Recognition of a Paenibacillus DUF2190 protein by an antibody Fv

The target is a DUF2190 domain-containing protein from Paenibacillus, and the sequence used may be a single domain of it. The site is made almost entirely of loops.

Target: MQIVRSGKNADNVPIIVWLAMADSQTIAYGDLIQINGTSRKGEAAVAASTTIVGIAQQAITTTTATAADVIPVAIVRREVVRMAVSQAGTKKTFADTDKYTTAYDLLNKTSIAPDDTTGGMCYVQAYDNTNNTVDVIFADANLANVG

The binder is an antibody Fv with a heavy and a light variable domain.

Starting design: VH: QVQLVQSGAEVKKPGASVKVSCKASGYTFTEYYISWVRQAPGQGLEWMGVILPSGTTHYAQKLQGRVTMTTDTSTSTAYMELRSLRSDDTAVYYCAREDDNGFDVWGQGTTVTVSS VL: DIQMTQSPSSLSASVGDRVTITCRASEDINIYVSWYQQKPGKAPKLLIYAAKKLQTGVPSRFSGSGSGTDFTLTISSLQPEDFATYYCQQTLGPYTFGQGTKLEIK

Computed backbone of the complex, before any changes:
Amino acid sequence: MQIVRSGKNADNVPIIVWLAMADSQTIAYGDLIQINGTSRKGEAAVAASTTIVGIAQQAITTTTATAADVIPVAIVRREVVRMAVSQAGTKKTFADTDKYTTAYDLLNKTSIAPDDTTGGMCYVQAYDNTNNTVDVIFADANLANVG
Amino acid sequence: QVQLVQSGAEVKKPGASVKVSCKASGYTFTEYYISWVRQAPGQGLEWMGVILPSGTTHYAQKLQGRVTMTTDTSTSTAYMELRSLRSDDTAVYYCAREDDNGFDVWGQGTTVTVSS
Amino acid sequence: DIQMTQSPSSLSASVGDRVTITCRASEDINIYVSWYQQKPGKAPKLLIYAAKKLQTGVPSRFSGSGSGTDFTLTISSLQPEDFATYYCQQTLGPYTFGQGTKLEIK
């Protein structure tokens, strides 16, 4: 996944926060990160998340996390993000009628689930059914207030 | 090693219910779909439905109203319950993990026999 | 629901033969087809996805082709371990399988 800037606002750079990571994480560059509701540390984003932060700018693996386990995360608030479209499930493509008003859910830290609108937070701005990508914005209510 | 291990064989009477479990190991359970597929004796494969990591389900139209699929993420286990059993529900029931490629990992199957 | 019609329902062949199994969808399903192999008493095994892409660990003698409504699984040189039942599956919508093709030793 990556932040995709619109041509009209391409001059802005993403805001980067350095986020302490939770135990038992395997994070790749580009993975979507959320805040763990107990530890308040970063973790891989999951479906129906309400605490999304942004896109990992560094890979990390943790078992028992220490104070040194901190990575840069590009905040997705008010950004257009290009995500993979899950090729699993009963819907694999988007159409123009899916844009703007329907909130689609994450499948996981890398992918949008086109067949899941329950607890969704991703609003489609554009899509590419040939390369199986989708450009989304995240609903503000589903973002952690990290700043 | 990625693995799905299902509960043991069941014998049921018509009108009863059956609940089959499918325990996952070797991968991050909350990142993948689980589908259920059944196969009557000597017959082909029939998709029953899918449960997504969010808990959202999509069921085959034929089974709407009779099937419930759930997960327990704390035990990495998926469940399929089929109610109001009939003799033509006699089959081997499989769970399968679904990734972008398809049903890449299957359970060993659970034989359910419905007889009066 | 999208119906998948497989042909033939059974087939006899010898080791070394080239084998072709076809599958037709009741409506345009683009490339959203997978193929599975199943041996007696075993769960199915994924062979081909997206009409023509080979699953990891599947021998290169297996290939898939087609788009739209007509799809083909080909085994270029049949091996003893290939005698099994083969299923196509549409993956565009709520999944449906073809009725199967049993491949038997001649």
């Amino acid at each position: 996944m990556q932040i995709v800037r619109s041509g009209k606002n391409a001059d802005n750079v993403p805001i980067i926060v350095w986020l302490a990571m939770a135990d038992s994480q395997t994070i790749a560059y580009g993975d979507l990160i959320q805040i763990n509701g107990t530890s308040r540390k970063g973790e891989a984003a999951v479906a129906a998340s309400t605490t999304i932060v942004g896109i990992a700018q560094q890979a990390i693996t943790t078992t028992t996390a220490t104070a040194a386990d901190v990575i840069p995360v590009a905040i997705v608030r008010r950004e257009v993000v290009r995500m993979a479209v899950s090729q699993a499930g009963t819907k694999k493509t988007f159409a123009d009628t899916d844009k703007y008003t329907t909130a689609y859910d994450l499948l996981n830290k890398t992918s949008i689930a086109p067949d899941d609108t329950t607890g969704g937070m991703c609003y489609v701005q554009a899509y590419d059914n040939t390369n199986n990508t989708v450009d989304v914005i995240f609903a503000d209510a589903n973002l952690a207030n990290v700043g | 090693q990625v693995q799905l291990v299902q509960s043991g064989a069941e014998v049921k009477k018509p009108g009863a219910s059956v609940k089959v479990s499918c325990k996952a190991s070797g991968y991050t359970f909350t990142e993948y779909y689980i589908s259920w597929v059944r196969q009557a004796p000597g017959q082909g494969l029939e998709w029953m439905g899918v449960i997504l990591p969010s808990g959202t389900t999509h069921y085959a139209q034929k089974l709407q109203g009779r099937v419930t699929m759930t997960t327990d993420t704390s035990t990495s286990t998926a469940y399929m319950e089929l109610r109001s059993l009939r003799s033509d529900d006699t089959a081997v029931y499989y769970c399968a993990r679904e990734d972008d490629n398809g049903f890449d990992v299957w359970g060993q199957g659970t034989t359910v026999t419905v007889s009066s | 629901d999208i119906q998948m019609t497989q042909s033939p329902s059974s087939l006899s062949a010898s080791v070394g033969d080239r084998v072709t199994i076809t599958c037709r969808a009741s409506e345009d399903i683009n490339i959203y087809v997978s193929w599975y192999q199943q041996k007696p008493g075993k769960a199915p095994k994924l062979l081909i996805y997206a009409a023509k892409k080979l699953q990891t660990g599947v021998p290169s003698r297996f290939s898939g082709s087609g788009s739209g409504t007509d799809f083909t699984l080909t085994i270029s040189s049949l091996q003893p371990e290939d005698f099994a039942t083969y299923y196509c599956q549409q993956t565009l919508g709520p999944y449906t399988f073809g009725q199967g093709t049993k491949l038997e030793i001649k």

None of these binders has been made or assayed, so every structure and outcome is a prediction. Numbering runs sequentially along each chain and follows no antibody convention. Binder residues are marked heavy or light, and all others belong to the target.

One target loop runs from Ser86 to Thr93 and presents Gln87, Ala88, Gly89, Thr90 and Lys92, chiefly to the binder's CDR-H3 and light chain. A second stretch carries Leu107, Asn108 and Lys109, followed by the acidic pair Asp115 and Asp116, and faces CDR-H1 and CDR-H2. Each variant is built on the running best, initially the starting design, and compared with it.

1. The heavy Asp99→Pro variant, changed in CDR-H3, is predicted to keep about the strength of the running best. Aspartate only grazes Gln87 and Ala88, and proline grazes Ala88. Heavy Asp100 gives up its hold on Gln87, but heavy Asn101 takes over with hydrogen bonds to the same residue, and heavy Thr56 gains one to Thr118. The exchange appears roughly even, and the change is not kept.

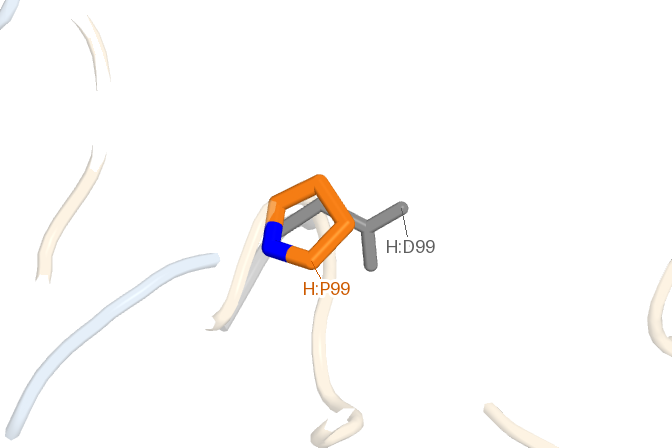
Heavy Asp99→Pro, with the old side chain gray and the new one orange; target residues, blue in these close-ups, are too distant to be drawn here. Here and below, any dashes link polar atoms that lie close in one sampled model; the discussion ignores those that don't recur across predictions.

2. After light Tyr32→Ala in CDR-L1, the predicted affinity is lower. The tyrosine ring lies against Lys92, whereas alanine makes no lasting contact with the target. An aromatic face suits the long aliphatic stem of a lysine, and its removal is the likely cost, despite a new hydrogen bond from heavy Thr56 to Thr118. Tyrosine stays.

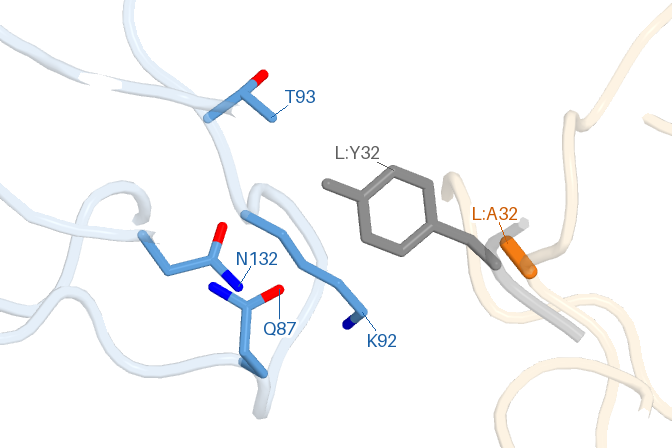
Light Tyr32→Ala, with target Gln87, Lys92, Thr93 and Asn132.

3. Heavy His58→Arg in CDR-H2, together with light Leu92→Met in CDR-L3, has an essentially neutral influence on predicted binding. Arginine does what histidine does, resting on Asp115 and hydrogen bonding to its backbone, and forms no salt bridge despite its charge. Light residue 92 stays at the fringe, near Thr90. Packing on Thr90 passes from heavy Trp47 to light Tyr95, while heavy Thr56 trades packing on Asp116 for a hydrogen bond to Thr118. Neither change is carried forward.

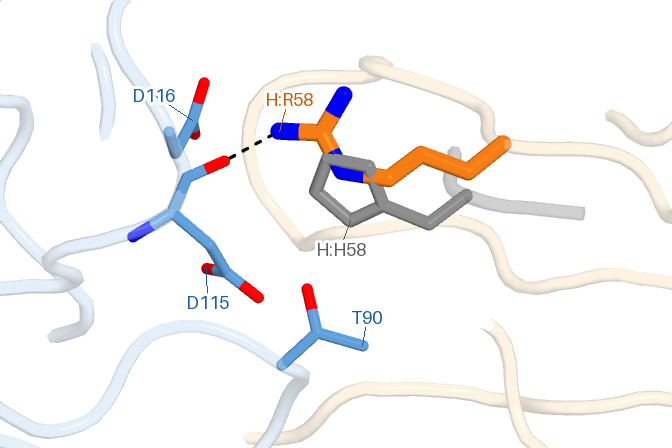
Heavy His58→Arg, with target Thr90, Asp115 and Asp116.

4. Light Pro94→Lys, in CDR-L3, gives a computed gain in affinity. Proline hardly reaches Thr90, but lysine packs against it, and heavy His58 now does so as well. No salt bridge appears, so the benefit probably comes from a longer, more flexible side chain helping to enclose the threonine. This variant becomes the running best.

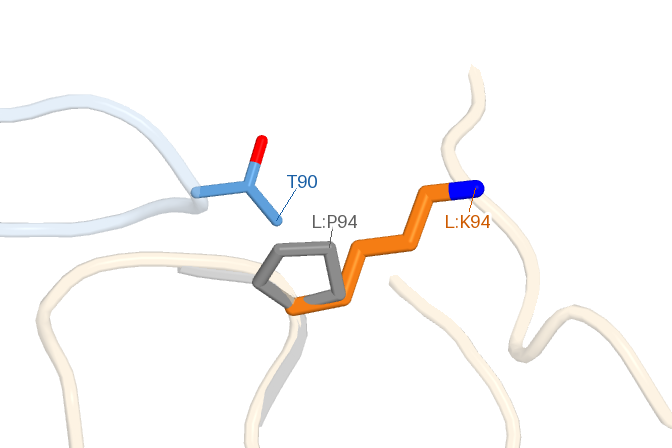
Light Pro94→Lys, with target Thr90.

5. For heavy Leu52→Trp in CDR-H2, the prediction is a large decrease in binding. Leucine fits against Asp115 and Asp116. With tryptophan, the complex cannot be modelled reliably, so its contacts are unknown. The indole may simply be too large for the space beside the acidic pair. Leucine is retained.

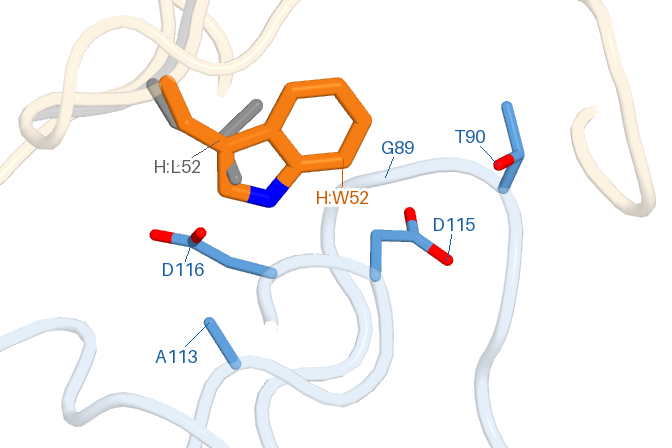
Heavy Leu52→Trp, with target Gly89, Thr90, Ala113, Asp115 and Asp116.

6. Where heavy Tyr33→Phe in CDR-H1 and heavy Glu98→Gly in CDR-H3 are made together, the expected affinity falls steeply. Tyrosine spans Ala88, Gly89, Leu107 and Asp115 and hydrogen bonds to the last. Glutamate lies on Ala88 and hydrogen bonds to the backbone of Gly89. The replacements can make neither side-chain bond, and glycine may also loosen its loop. No dependable binding geometry emerges, and the loss cannot be assigned to either change alone. Both are discarded.

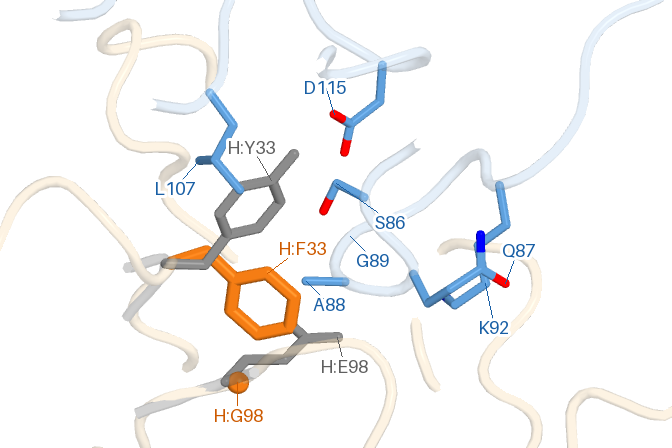
Heavy Tyr33→Phe and Glu98→Gly laid onto the earlier design's pose, with target Ser86, Gln87, Ala88, Gly89, Lys92, Leu107 and Asp115.

7. The light Thr91→Trp variant, changed in CDR-L3, is predicted to lose much strength against the running best. Threonine hydrogen bonds to Lys92 through its own backbone. Tryptophan keeps that bond and adds packing on the lysine, so the contacts do not explain the result. The ring may strain the surrounding loops. Threonine stays.

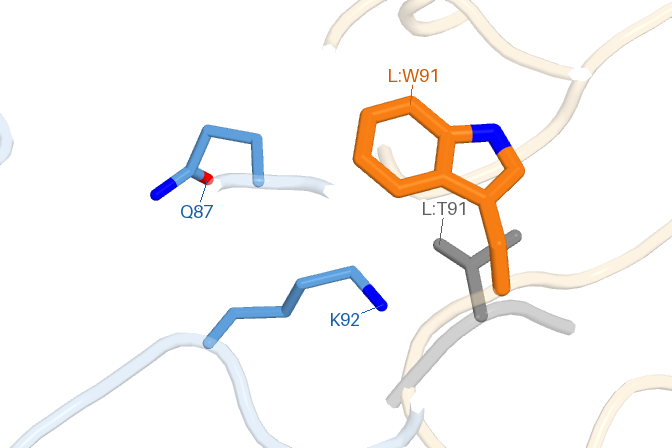
Light Thr91→Trp, with target Gln87 and Lys92.

8. After heavy Leu52→Phe and light Gly93→Asn in CDR-L3, the modelled affinity is lower. Phenylalanine lies on Asp115 and Asp116 as leucine does, and asparagine, like glycine, only brushes Thr90. Around them, however, heavy Tyr33 and heavy His58 stop packing on Asp115, and light Lys94 stops packing on Thr90. Either change could be disturbing its neighbors, and the pair is dropped.

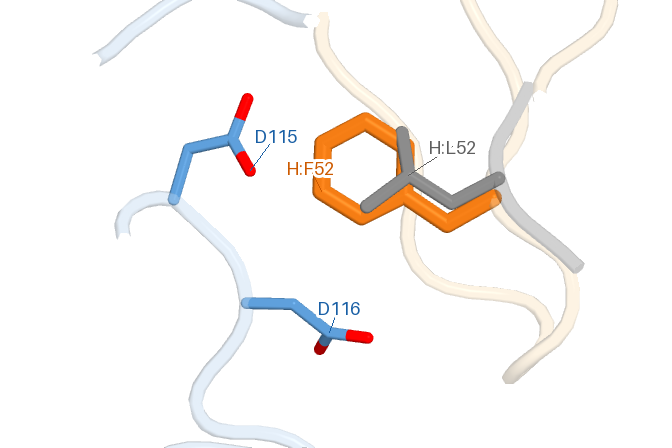
Heavy Leu52→Phe, with target Asp115 and Asp116.

9. Light Tyr95→Ser, in CDR-L3, favors binding in the prediction. Tyrosine packs on Gly89 and hydrogen bonds to its backbone and to Lys92, while serine has no steady contact with the target. The contacts alone do not account for the gain. Relief of crowding against the Gly89 loop is one possibility. This variant becomes the running best.

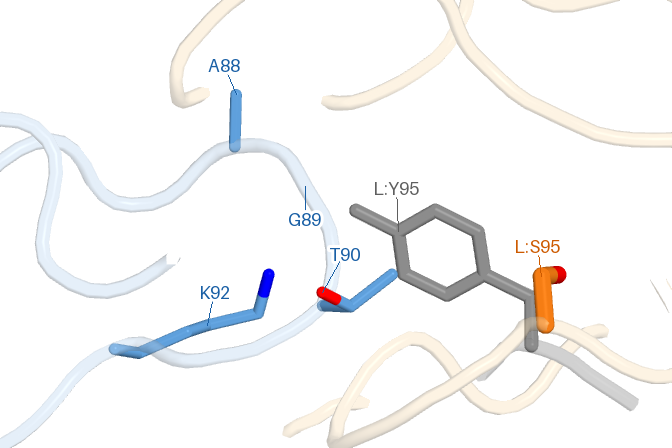
Light Tyr95→Ser, with target Ala88, Gly89, Thr90 and Lys92.

10. Heavy Tyr33→Asp with light Lys94→Thr gives a large computed loss in affinity. The tyrosine covers Ala88, Gly89, Leu107 and Asp115, whereas the lysine by now only skims Thr90. The new complex has no trustworthy pose. A carboxylate on a nonpolar patch and close to Asp115 is the likelier culprit, although the changes are not tested apart. Neither is kept.

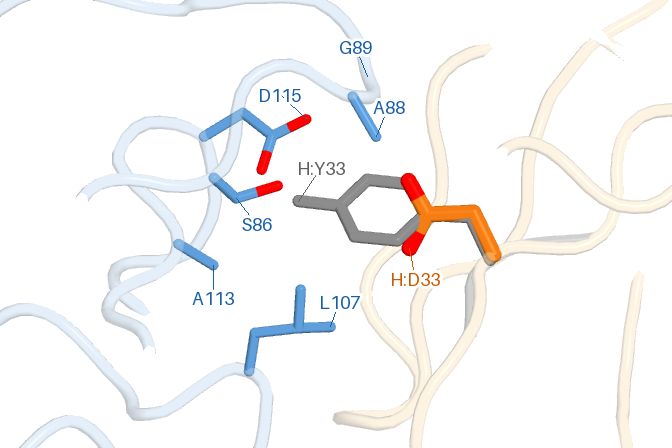
Heavy Tyr33→Asp laid onto the earlier design's pose, with target Ser86, Ala88, Gly89, Leu107, Ala113 and Asp115.

11. For heavy Leu52→Phe alone, the prediction is a decrease in binding. The ring reaches Ala113 in addition to Asp115 and Asp116. Heavy Tyr33, however, loses both its packing and its hydrogen bond at Asp115 and bonds to Ser86 instead, and heavy His58 no longer packs on Asp115. Taken with variants 5 and 8, this suggests that an aromatic ring here displaces its neighbors from the aspartate. Leucine remains.

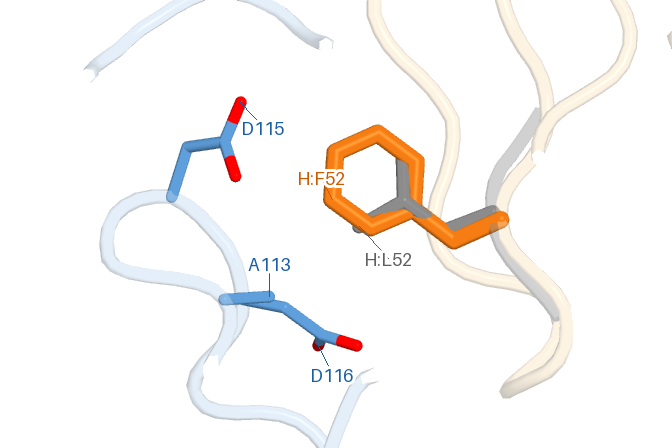
Heavy Leu52→Phe, with target Ala113, Asp115 and Asp116.

12. Where heavy Tyr33→Ile and light Gly93→Arg are made, the predicted affinity climbs. Isoleucine keeps the packing on Ala88 and Leu107 but lets go of Gly89 and Asp115. Arginine, like glycine, stays marginal to Gly89 and Thr90. Heavy Leu52 now packs on Leu107, and heavy Glu31 in CDR-H1 meets Lys109 in a salt bridge. A compact hydrophobic residue may let the heavy chain settle closer to this stretch, but neither change can be credited separately. Both enter the running best.

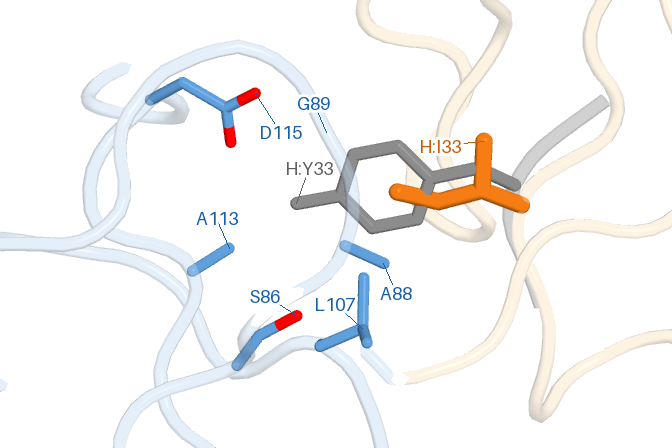
Heavy Tyr33→Ile, with target Ser86, Ala88, Gly89, Leu107, Ala113 and Asp115.

13. The heavy Ser54→Asp variant, changed in CDR-H2, is predicted to be far weaker than the running best. Serine hydrogen bonds to Asp116, and with aspartate in its place no credible pose is found. Exchanging a hydroxyl donor for a carboxylate presumably sets like charges against each other. Serine is retained.

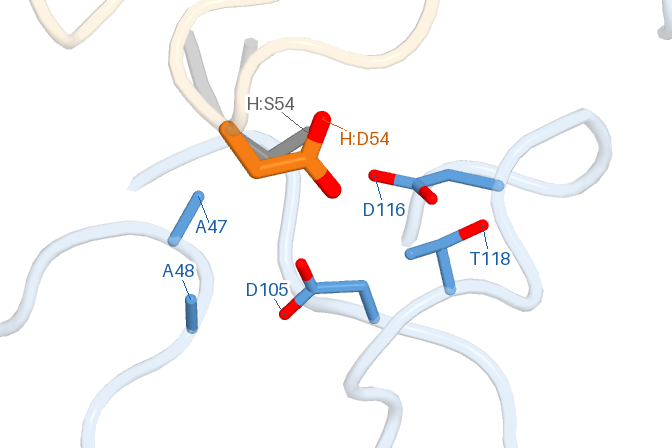
Heavy Ser54→Asp laid onto the earlier design's pose, with target Ala47, Ala48, Asp105, Asp116 and Thr118.

14. After heavy Ser54→Thr, the expected affinity is lower. Threonine preserves the hydrogen bond to Asp116 and adds packing on Ala47, Asp116 and Thr118. Yet heavy Glu31 parts from Lys109, losing the salt bridge, and heavy Leu52 leaves Leu107. The extra methyl group seems to shift the heavy chain away from those partners. The change is not kept.

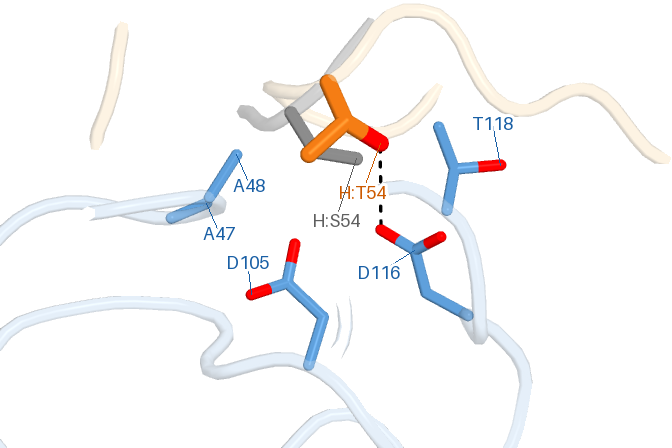
Heavy Ser54→Thr, with target Ala47, Ala48, Asp105, Asp116 and Thr118.

The best design overall is variant 12, which carries heavy Tyr33→Ile and light Gly93→Arg, Pro94→Lys and Tyr95→Ser. It is predicted to bind far better than the starting design, and its interface is modelled with confidence.

Final design: VH: QVQLVQSGAEVKKPGASVKVSCKASGYTFTEYIISWVRQAPGQGLEWMGVILPSGTTHYAQKLQGRVTMTTDTSTSTAYMELRSLRSDDTAVYYCAREDDNGFDVWGQGTTVTVSS VL: DIQMTQSPSSLSASVGDRVTITCRASEDINIYVSWYQQKPGKAPKLLIYAAKKLQTGVPSRFSGSGSGTDFTLTISSLQPEDFATYYCQQTLRKSTFGQGTKLEIK

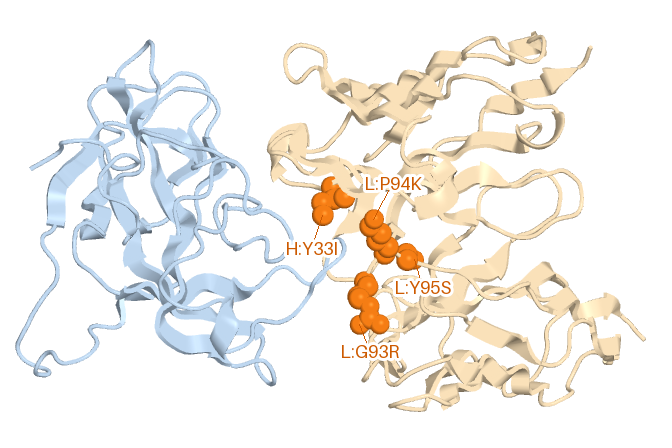
The final complex, with the target pale blue, the binder pale orange and the side chains that differ from the start as orange spheres.

On the Ser86–Thr93 loop, the predictions favor an aromatic ring at light 32 against Lys92, a modest side chain at light 91 with its backbone bonded to that lysine, a long one at light 94 by Thr90, and a small one at light 95. In the final model, heavy Trp47 and His58 also flank Thr90, heavy Glu98 bonds to the Gly89 backbone and pairs with Lys92, and heavy Asp100 and light Tyr32 hydrogen bond to Gln87.

Across the rest of the site, they favor aliphatic residues at heavy 33 and 52 around Leu107, the former seen only alongside light Arg93, and an acid at heavy 31 facing Lys109. Asp116 is met by the hydroxyls of heavy Ser54 and Thr56, and the Asp115 backbone by histidine or arginine at heavy 58. They disfavor aromatic rings at heavy 52, tryptophan at light 91, alanine at light 32, charge or branching at heavy 54, and probably an acid at heavy 33. At this site, added contact often accompanies weaker predicted binding, so a side chain is best judged by its effect on its neighbors as well as by what it touches.